Scientist: A glutamate on a helix sits amid the site on our target, a putative secreted protein from Pseudomonadota. The binder is a nanobody.

The target sequence: MTPVQVSPSFFISSQIAPEDVTALAEQGFVALINNRPDGEAPDQPDSMDIEAAARAAGLAYLHAPMCGAEISLADVERIHDLTEQATGKVLGFCRSGARSMLGWALARSEDLPADELIALARGAGHDLSQWRSVFDARYAAHG

The starting nanobody: EVQLVESGGGVVQPGGSLRLSCVASRIIDDNSGMAWYRQTPGNQRDWLATIISPTRILYADSVKGRFTVSRDNAKNTVYLQMNSLRPEDTALYYCRDSQGGYWGQGTLVTVSS

Here is the predicted structure of the unmutated complex.
């Protein structure tokens, strides 16, 4: 897999394996966000195995599973806090990267305008324009 | 805490040019992202451009082709070159760190005949 850059510090990818984590650390990644629920495919690595590899390599790890576009407000907040506090690159992943793209955009919508989020997503190959009204509402509510 | 200071604003005739500067309090490098916004009274801030990497800069459609962003890491500074200015470009202009940090005071650009 190859990380796709969304912003200066945020990247997305398809499913990673525990064996990928050392190379990611060498590329300057300091945190991983797994947006894929366990058990979606028979050959899918368990989140706990990736977490163990992340811990061994010194990376922060967050499992914030998304079923389609459904994500808890608590997990949105955790993504926001982790990405805000990170001192290096952050990788979000799921099956294809699409849920990770949306989860990050939801988290950042409290402090980035919708037009910016949609442009960033398009640069990474994802169309989030249907989410504009949600992004606008979150931006207006937080400032 | 990152502090950003915008400067270079002023009064200019339609069709004119200005270059705005944004000086950061922290060292900026290839991993540092900066974005430009503007605001008119009573409105939310409009996004103008975001530096993703030294070679990848995204622009809002409203300014694409007229505004150019560049970076000078040695001077800890990001620039916004604004060409072919129009009265609707009159606004308070802000730069901001990609981590979503604090807003500065901005620099006022007035385009009037």
């Amino acid at each position: 897999m190859t990380p796709v850059q969304v912003s200066p510090s945020f990247f997305i990818s398809s499913q990673i394996a525990p064996e990928d984590v050392t190379a990611l650390a060498e590329q300057g990644f300091v945190a991983l966000i797994n947006n894929r629920p366990d058990g979606e495919a028979p050959d899918q690595p368990d989140s706990m195995d990736i977490e163990a590899a992340a811990r061994a390599a010194g990376l922060a790890y967050l499992h914030a599973p998304m079923c389609g576009a459904e994500i808890s407000l608590a997990d949105v907040e955790r993504i926001h806090d982790l990405t805000e506090q990170a001192t290096g690159k952050v990788l979000g992943f799921c099956r294809s990267g699409a849920r990770s793209m949306l989860g990050w955009a939801l988290a950042r919508s409290e402090d980035l305008p919708a037009d910016e989020l949609i442009a960033l997503a398009r640069g990474a190959g994802h169309d989030l324009s249907q989410w504009r009204s949600v992004f606008d509402a979150r931006y207006a509510a937080h400032g | 805490e990152v502090q950003l200071v915008e400067s270079g604003g002023g009064v200019v005739q339609p069709g004119g040019s200005l270059r705005l500067s944004c000086v950061a309090s922290r060292i900026i490098d290839d991993n540092s992202g900066m974005a430009w916004y503007r605001q008119t009274p009573g409105n939310q801030r409009d996004w103008l451009a975001t530096i993703i990497s030294p070679t990848r800069i995204l622009y809002a459609d409203s300014v694409k082709g007229r505004f150019t962003v560049s970076r000078d890491n040695a001077k800890n500074t990001v620039y916004l070159q604004m060409n072919s200015l129009r009265p609707e470009d009159t606004a308070l202009y802000y730069c901001r760190d990609s981590q979503g940090g604090y807003w500065g005071q901005g620099t006022l650009v007035t385009v009037s005949s």

Colleague: That is target Glu116, hydrogen-bonded by binder Tyr37 and Thr50, with binder Trp47 resting against it. Numbering runs sequentially along each chain, without an antibody scheme. Nothing here is measured; every structure and effect on binding is computed.

Scientist: The first candidate is Ser53Gly/Gly100Asp. Ser53 in CDR2 grazes target Gln5, and Gly100 in CDR3 grazes target Arg108. What does this do to binding?

Colleague: Predicted binding weakens, so the start remains the baseline. Neither new residue holds a contact, and the cost could come from either.

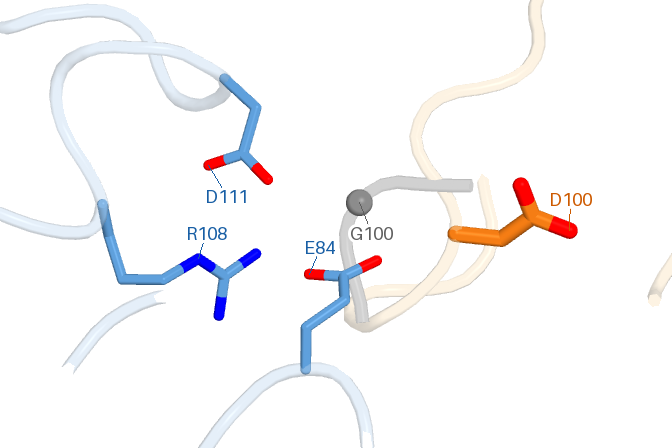
Gly100Asp near target Glu84, Arg108 and Asp111, with the old residue gray, the new orange and the target's blue. Dashes in these pictures mark polar contacts in a single prediction; the text follows the consensus of the predictions, so the two can differ.

Scientist: Should Gly33Met/Ser53Asn go into affinity maturation? Gly33 in CDR1 only brushes target Pro8, as Ser53 does target Gln5.

Colleague: Yes; it improves modelled binding and becomes the baseline. Met33 lies against target Ser7, Pro8 and Leu120, while Asn53 hydrogen-bonds to target Gln5. Covering a largely nonpolar patch and adding a polar bond may both help.

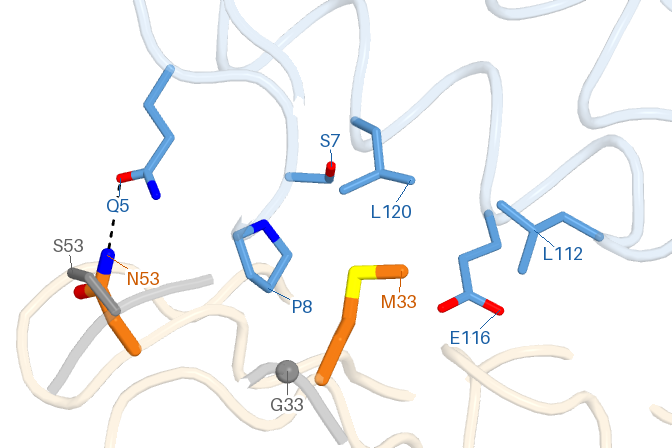
Gly33Met/Ser53Asn with target Gln5, Ser7, Pro8 and Leu120.

Scientist: Is Asn53Leu/Ser98Phe a gain or a loss? Asn53 has that new bond, and Ser98 in CDR3 hydrogen-bonds to target Glu116 and, through its backbone, target Arg108.

Colleague: A predicted loss. Phe98 leans on target Arg108 and Leu112, but all three hydrogen bonds disappear. Nonpolar bulk seems a poor exchange for them.

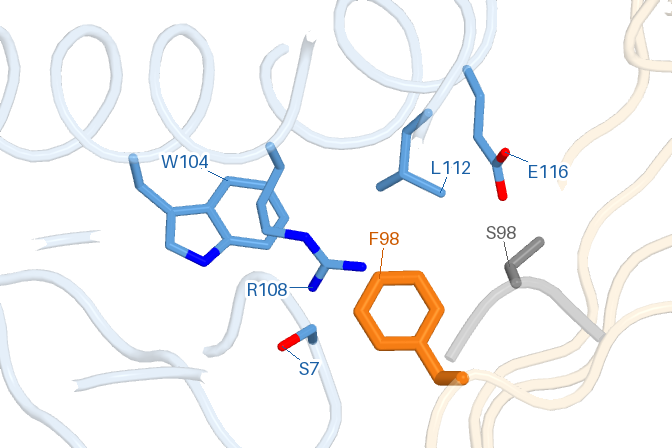
Ser98Phe with target Arg108, Leu112 and Glu116.

Scientist: What follows from Asp29Leu/Gly100Asn? Neither Asp29 in CDR1 nor Gly100 steadily touches the target in this baseline.

Colleague: Computed binding becomes much stronger, and both mutations are kept. Neither new residue makes a lasting contact, though binder Gln99 now meets target Pro8. The contacts don't explain so large a gain; altered loop shape or reduced negative charge might.

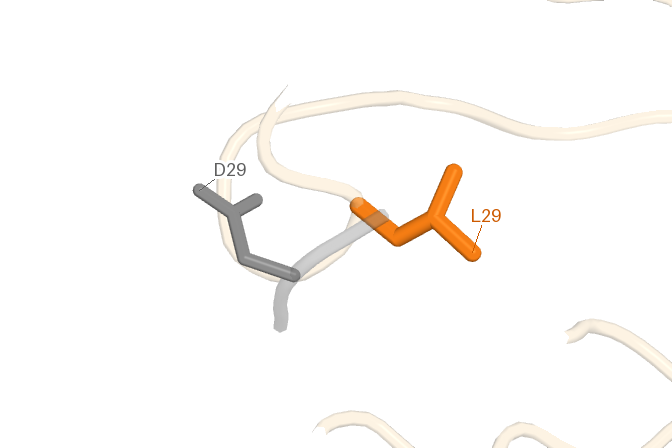
Asp29Leu, with no target residue close enough to draw.

Scientist: Does Ser32Thr/Thr50Asn merit carrying forward? Ser32 in CDR1 skims target Pro8, and Thr50 in CDR2 bonds to target Glu116.

Colleague: No; it is expected to undermine binding. Thr32 still skims the proline, and Asn50 keeps the bond while adding packing, so the contacts leave the decline unexplained.

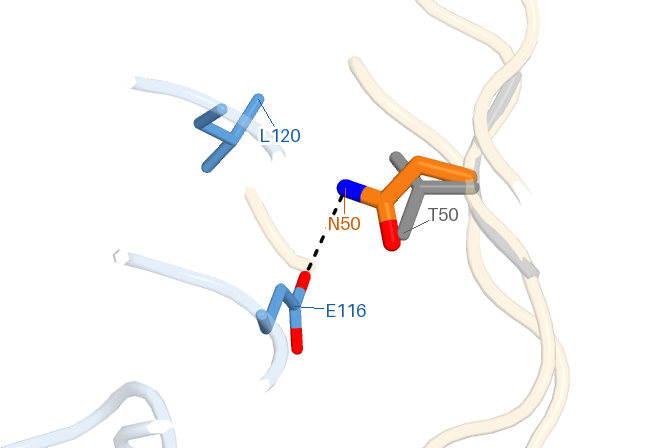
Thr50Asn with target Glu116 and Leu120.

Scientist: Ile52 in CDR2 sits against target Ser7, Pro8 and Leu120, and Asn53 bonds to target Gln5. Does Ile52Val/Asn53Ser gain or lose?

Colleague: It loses, by prediction. Val52 retains only target Ser7, and Ser53 drops the hydrogen bond. Shorter reach at either position could be responsible.

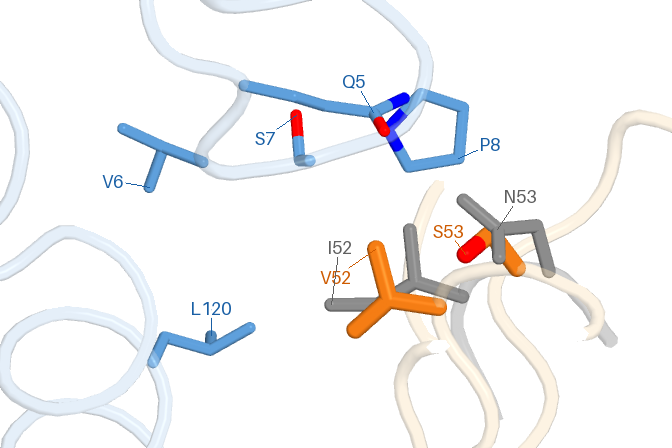
Ile52Val/Asn53Ser with target Gln5, Ser7, Pro8 and Leu120.

Scientist: How does Leu58Gly/Ser98Glu affect binding? Leu58 in CDR2 covers target Ala119 and Leu120, while Ser98 bonds to target Arg108 and Glu116.

Colleague: Predicted binding is far weaker, and the nanobody cannot be placed reliably. Plausibly glycine uncovers the nonpolar patch, while glutamate repels target Glu116.

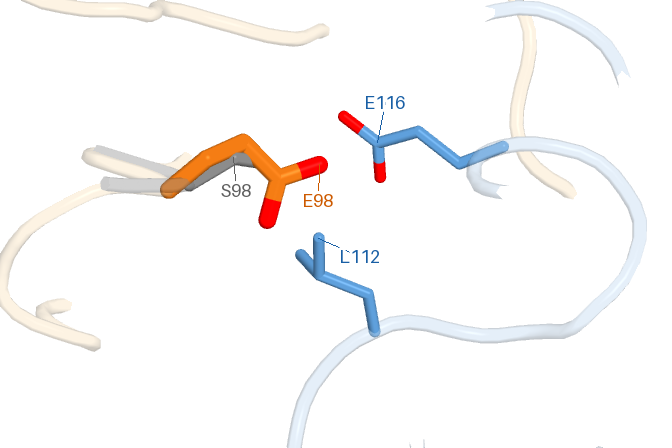
Ser98Glu laid onto the baseline's pose, with target Leu112 and Glu116.

Scientist: Should Met33Ser/Arg56Asn advance? Met33 covers target Ser7, Pro8 and Leu120, and Arg56 in CDR2 hydrogen-bonds to the backbone of target Gln5 and Gly123.

Colleague: No; modelled binding falls sharply, with no dependable arrangement of the complex. Both replacements may be too short to reach those partners.

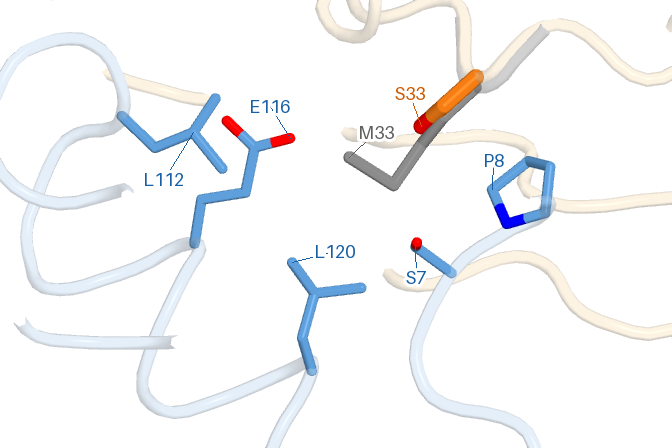
Met33Ser with target Ser7, Pro8 and Leu120.

Scientist: Which way does Arg56Gln/Gln99Thr go? Arg56 bridges those two backbone sites, and Gln99 in CDR3 rests on target Pro8.

Colleague: Toward a large predicted loss. Gln56 makes neither bond, and Thr99 only grazes target Pro8 and Arg108. Arginine's length and multiple donors probably suit the bridge, though either mutation could contribute.

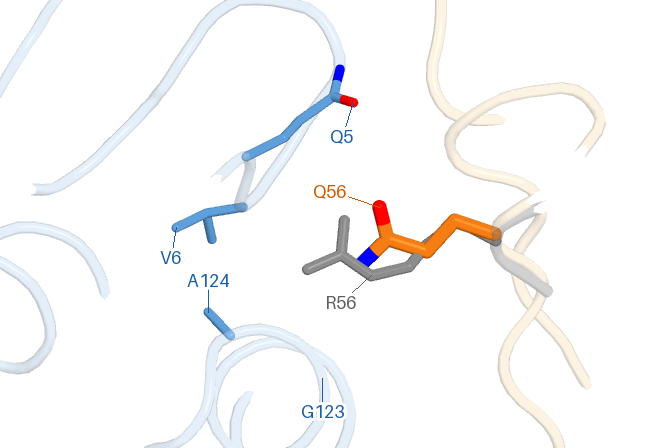
Arg56Gln with target Gln5 and Gly123.

Scientist: What is the consequence of Arg56Asn/Arg96Tyr? Alongside the Arg56 bridge, Arg96 in CDR3 bonds to the backbone of target Asp111.

Colleague: Computed binding becomes much weaker. Tyr96 preserves its bond and adds contact with target Pro113, whereas Asn56 merely brushes target Gln5. That points toward the lost bridge, without isolating it.

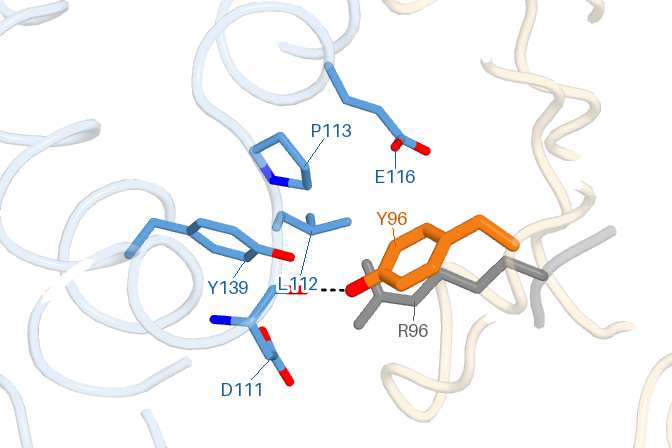
Arg96Tyr with target Asp111 and Pro113.

Scientist: Does Ala35Leu/Arg56Gln belong in affinity maturation? Ala35 in CDR1 lightly touches target Glu116, and Arg56 holds target Gln5 and Gly123.

Colleague: No; expected binding drops steeply, and no trustworthy placement emerges. Besides the arginine's removal, leucine might crowd the bonds around target Glu116.

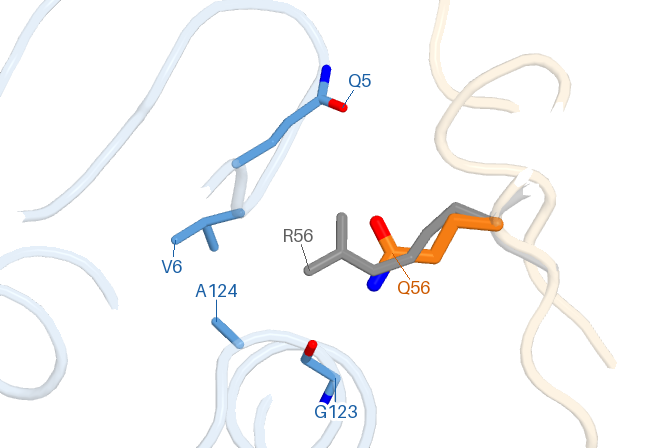
Arg56Gln laid onto the baseline's pose, with target Gln5 and Gly123.

Scientist: Is Ser32Asp/Gln99Glu a gain or a loss? Ser32 grazes target Pro8, and Gln99 lies against it.

Colleague: A large loss in the model. Yet Glu99 keeps that packing, hydrogen-bonds to target Ser9 and forms a salt bridge with target Arg108, while Asp32 still grazes the proline. The contacts don't account for it; two added negative charges may be costly near an acidic target surface.

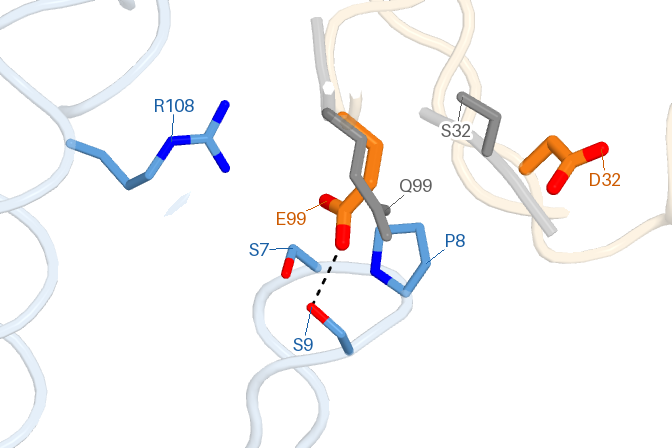
Ser32Asp/Gln99Glu with target Pro8, Ser9 and Arg108.

Scientist: What does Asp30Ser/Ile52Val do? Asp30 in CDR1 has no stable contact, while Ile52 meets target Ser7, Pro8 and Leu120.

Colleague: Predicted binding strengthens, making this the baseline. Ser30 has no stable contact either, and Val52 sits against target Gln5 and Ser7. Since Ile52Val also appears in a weaker candidate, its partner seems decisive: removing Asp30 may help, losing Asn53 may hurt, or both.

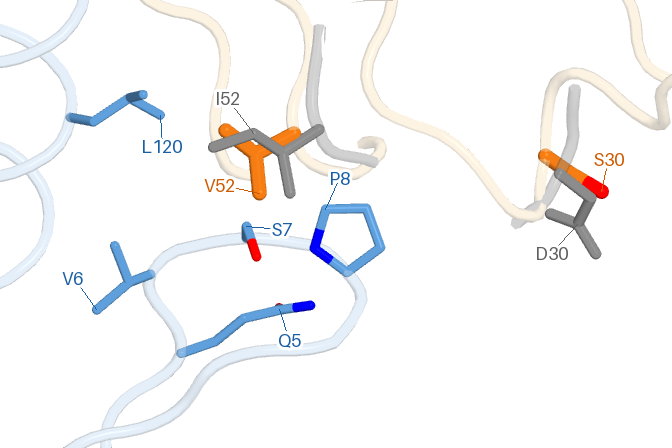
Asp30Ser/Ile52Val with target Gln5, Ser7, Pro8 and Leu120.

Scientist: Should Met33Gly/Arg96Lys be taken forward? Met33 still covers target Ser7, Pro8 and Leu120, and Arg96 bonds to target Asp111.

Colleague: No; modelled binding suffers badly. Gly33 and Lys96 make only glancing contacts, and binder Ser98 loses both hydrogen bonds. Lost packing and a loosened CDR3 could each matter.

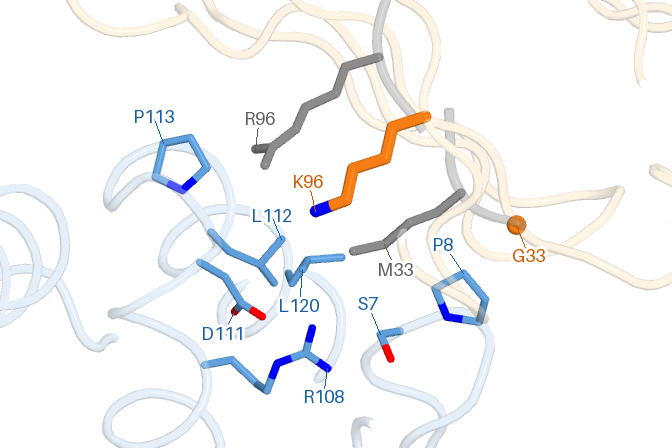
Met33Gly/Arg96Lys with target Pro8, Asp111, Leu112 and Leu120.

Scientist: Does Met33Ser/Leu58His come out ahead or behind? Both old residues touch target Leu120, with Leu58 also covering target Ala119.

Colleague: Far behind in predicted binding, with no reliable structure to inspect. More polar side chains probably suit this greasy patch poorly.

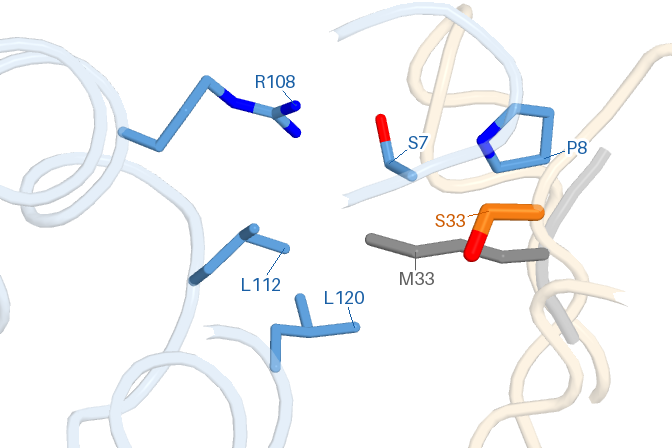
Met33Ser with target Ser7, Pro8 and Leu120.

Scientist: What happens with Ala35Lys/Leu58Phe? Ala35 skims target Glu116, and Leu58 rests on target Ala119 and Leu120.

Colleague: Computed binding becomes far weaker, and the placement is uncertain. Lysine could in principle pair with the glutamate, and phenylalanine is nonpolar, but either may be too bulky here.

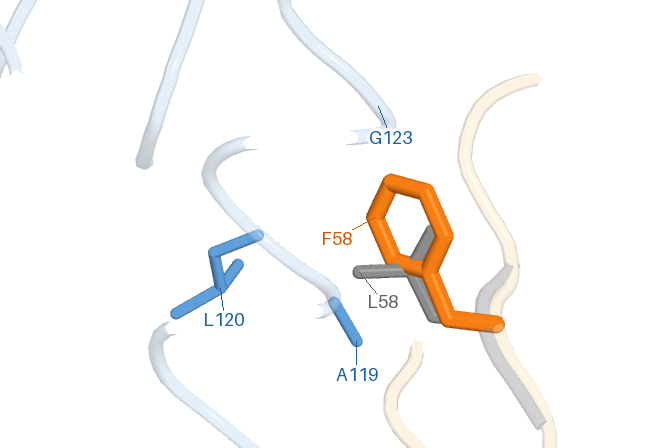
Leu58Phe laid onto the baseline's pose, with target Ala119, Leu120 and Gly123.

Scientist: Which design is best overall?

Colleague: The one carrying Asp29Leu/Asp30Ser/Gly33Met/Ile52Val/Ser53Asn/Gly100Asn. It is predicted to bind far better than the start, with a confidently modelled interface.

Its sequence: EVQLVESGGGVVQPGGSLRLSCVASRIILSNSMMAWYRQTPGNQRDWLATIVNPTRILYADSVKGRFTVSRDNAKNTVYLQMNSLRPEDTALYYCRDSQNGYWGQGTLVTVSS

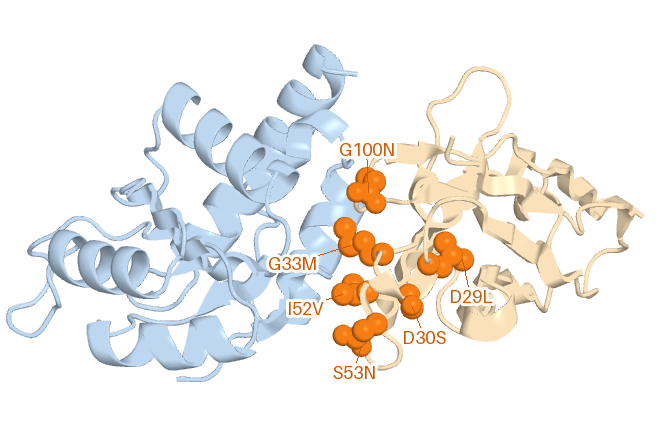
The final complex, target pale blue and binder pale orange, with side chains that differ from the start as orange spheres.

Scientist: What does this target want from a binder?

Colleague: The predictions favor nonpolar packing edged with hydrogen bonds. Binder Met33 and Leu58 cover the patch around target Pro8, Ala119 and Leu120, flanked by binder Trp47 and a branched valine or isoleucine at 52. Binder Tyr37, Thr50 and Ser98 offer hydroxyls around target Glu116, and binder Asn53 offers an amide to target Gln5. Long arginines at binder 56 and 96 reach the target's backbone.

They also favor fewer acidic residues in CDR1 and CDR3, even away from direct contact. They argue against shortening binder Met33 or Arg56, replacing Leu58, or enlarging Ala35 or Ser98. Because the mutations come in pairs, each single-position preference remains an inference.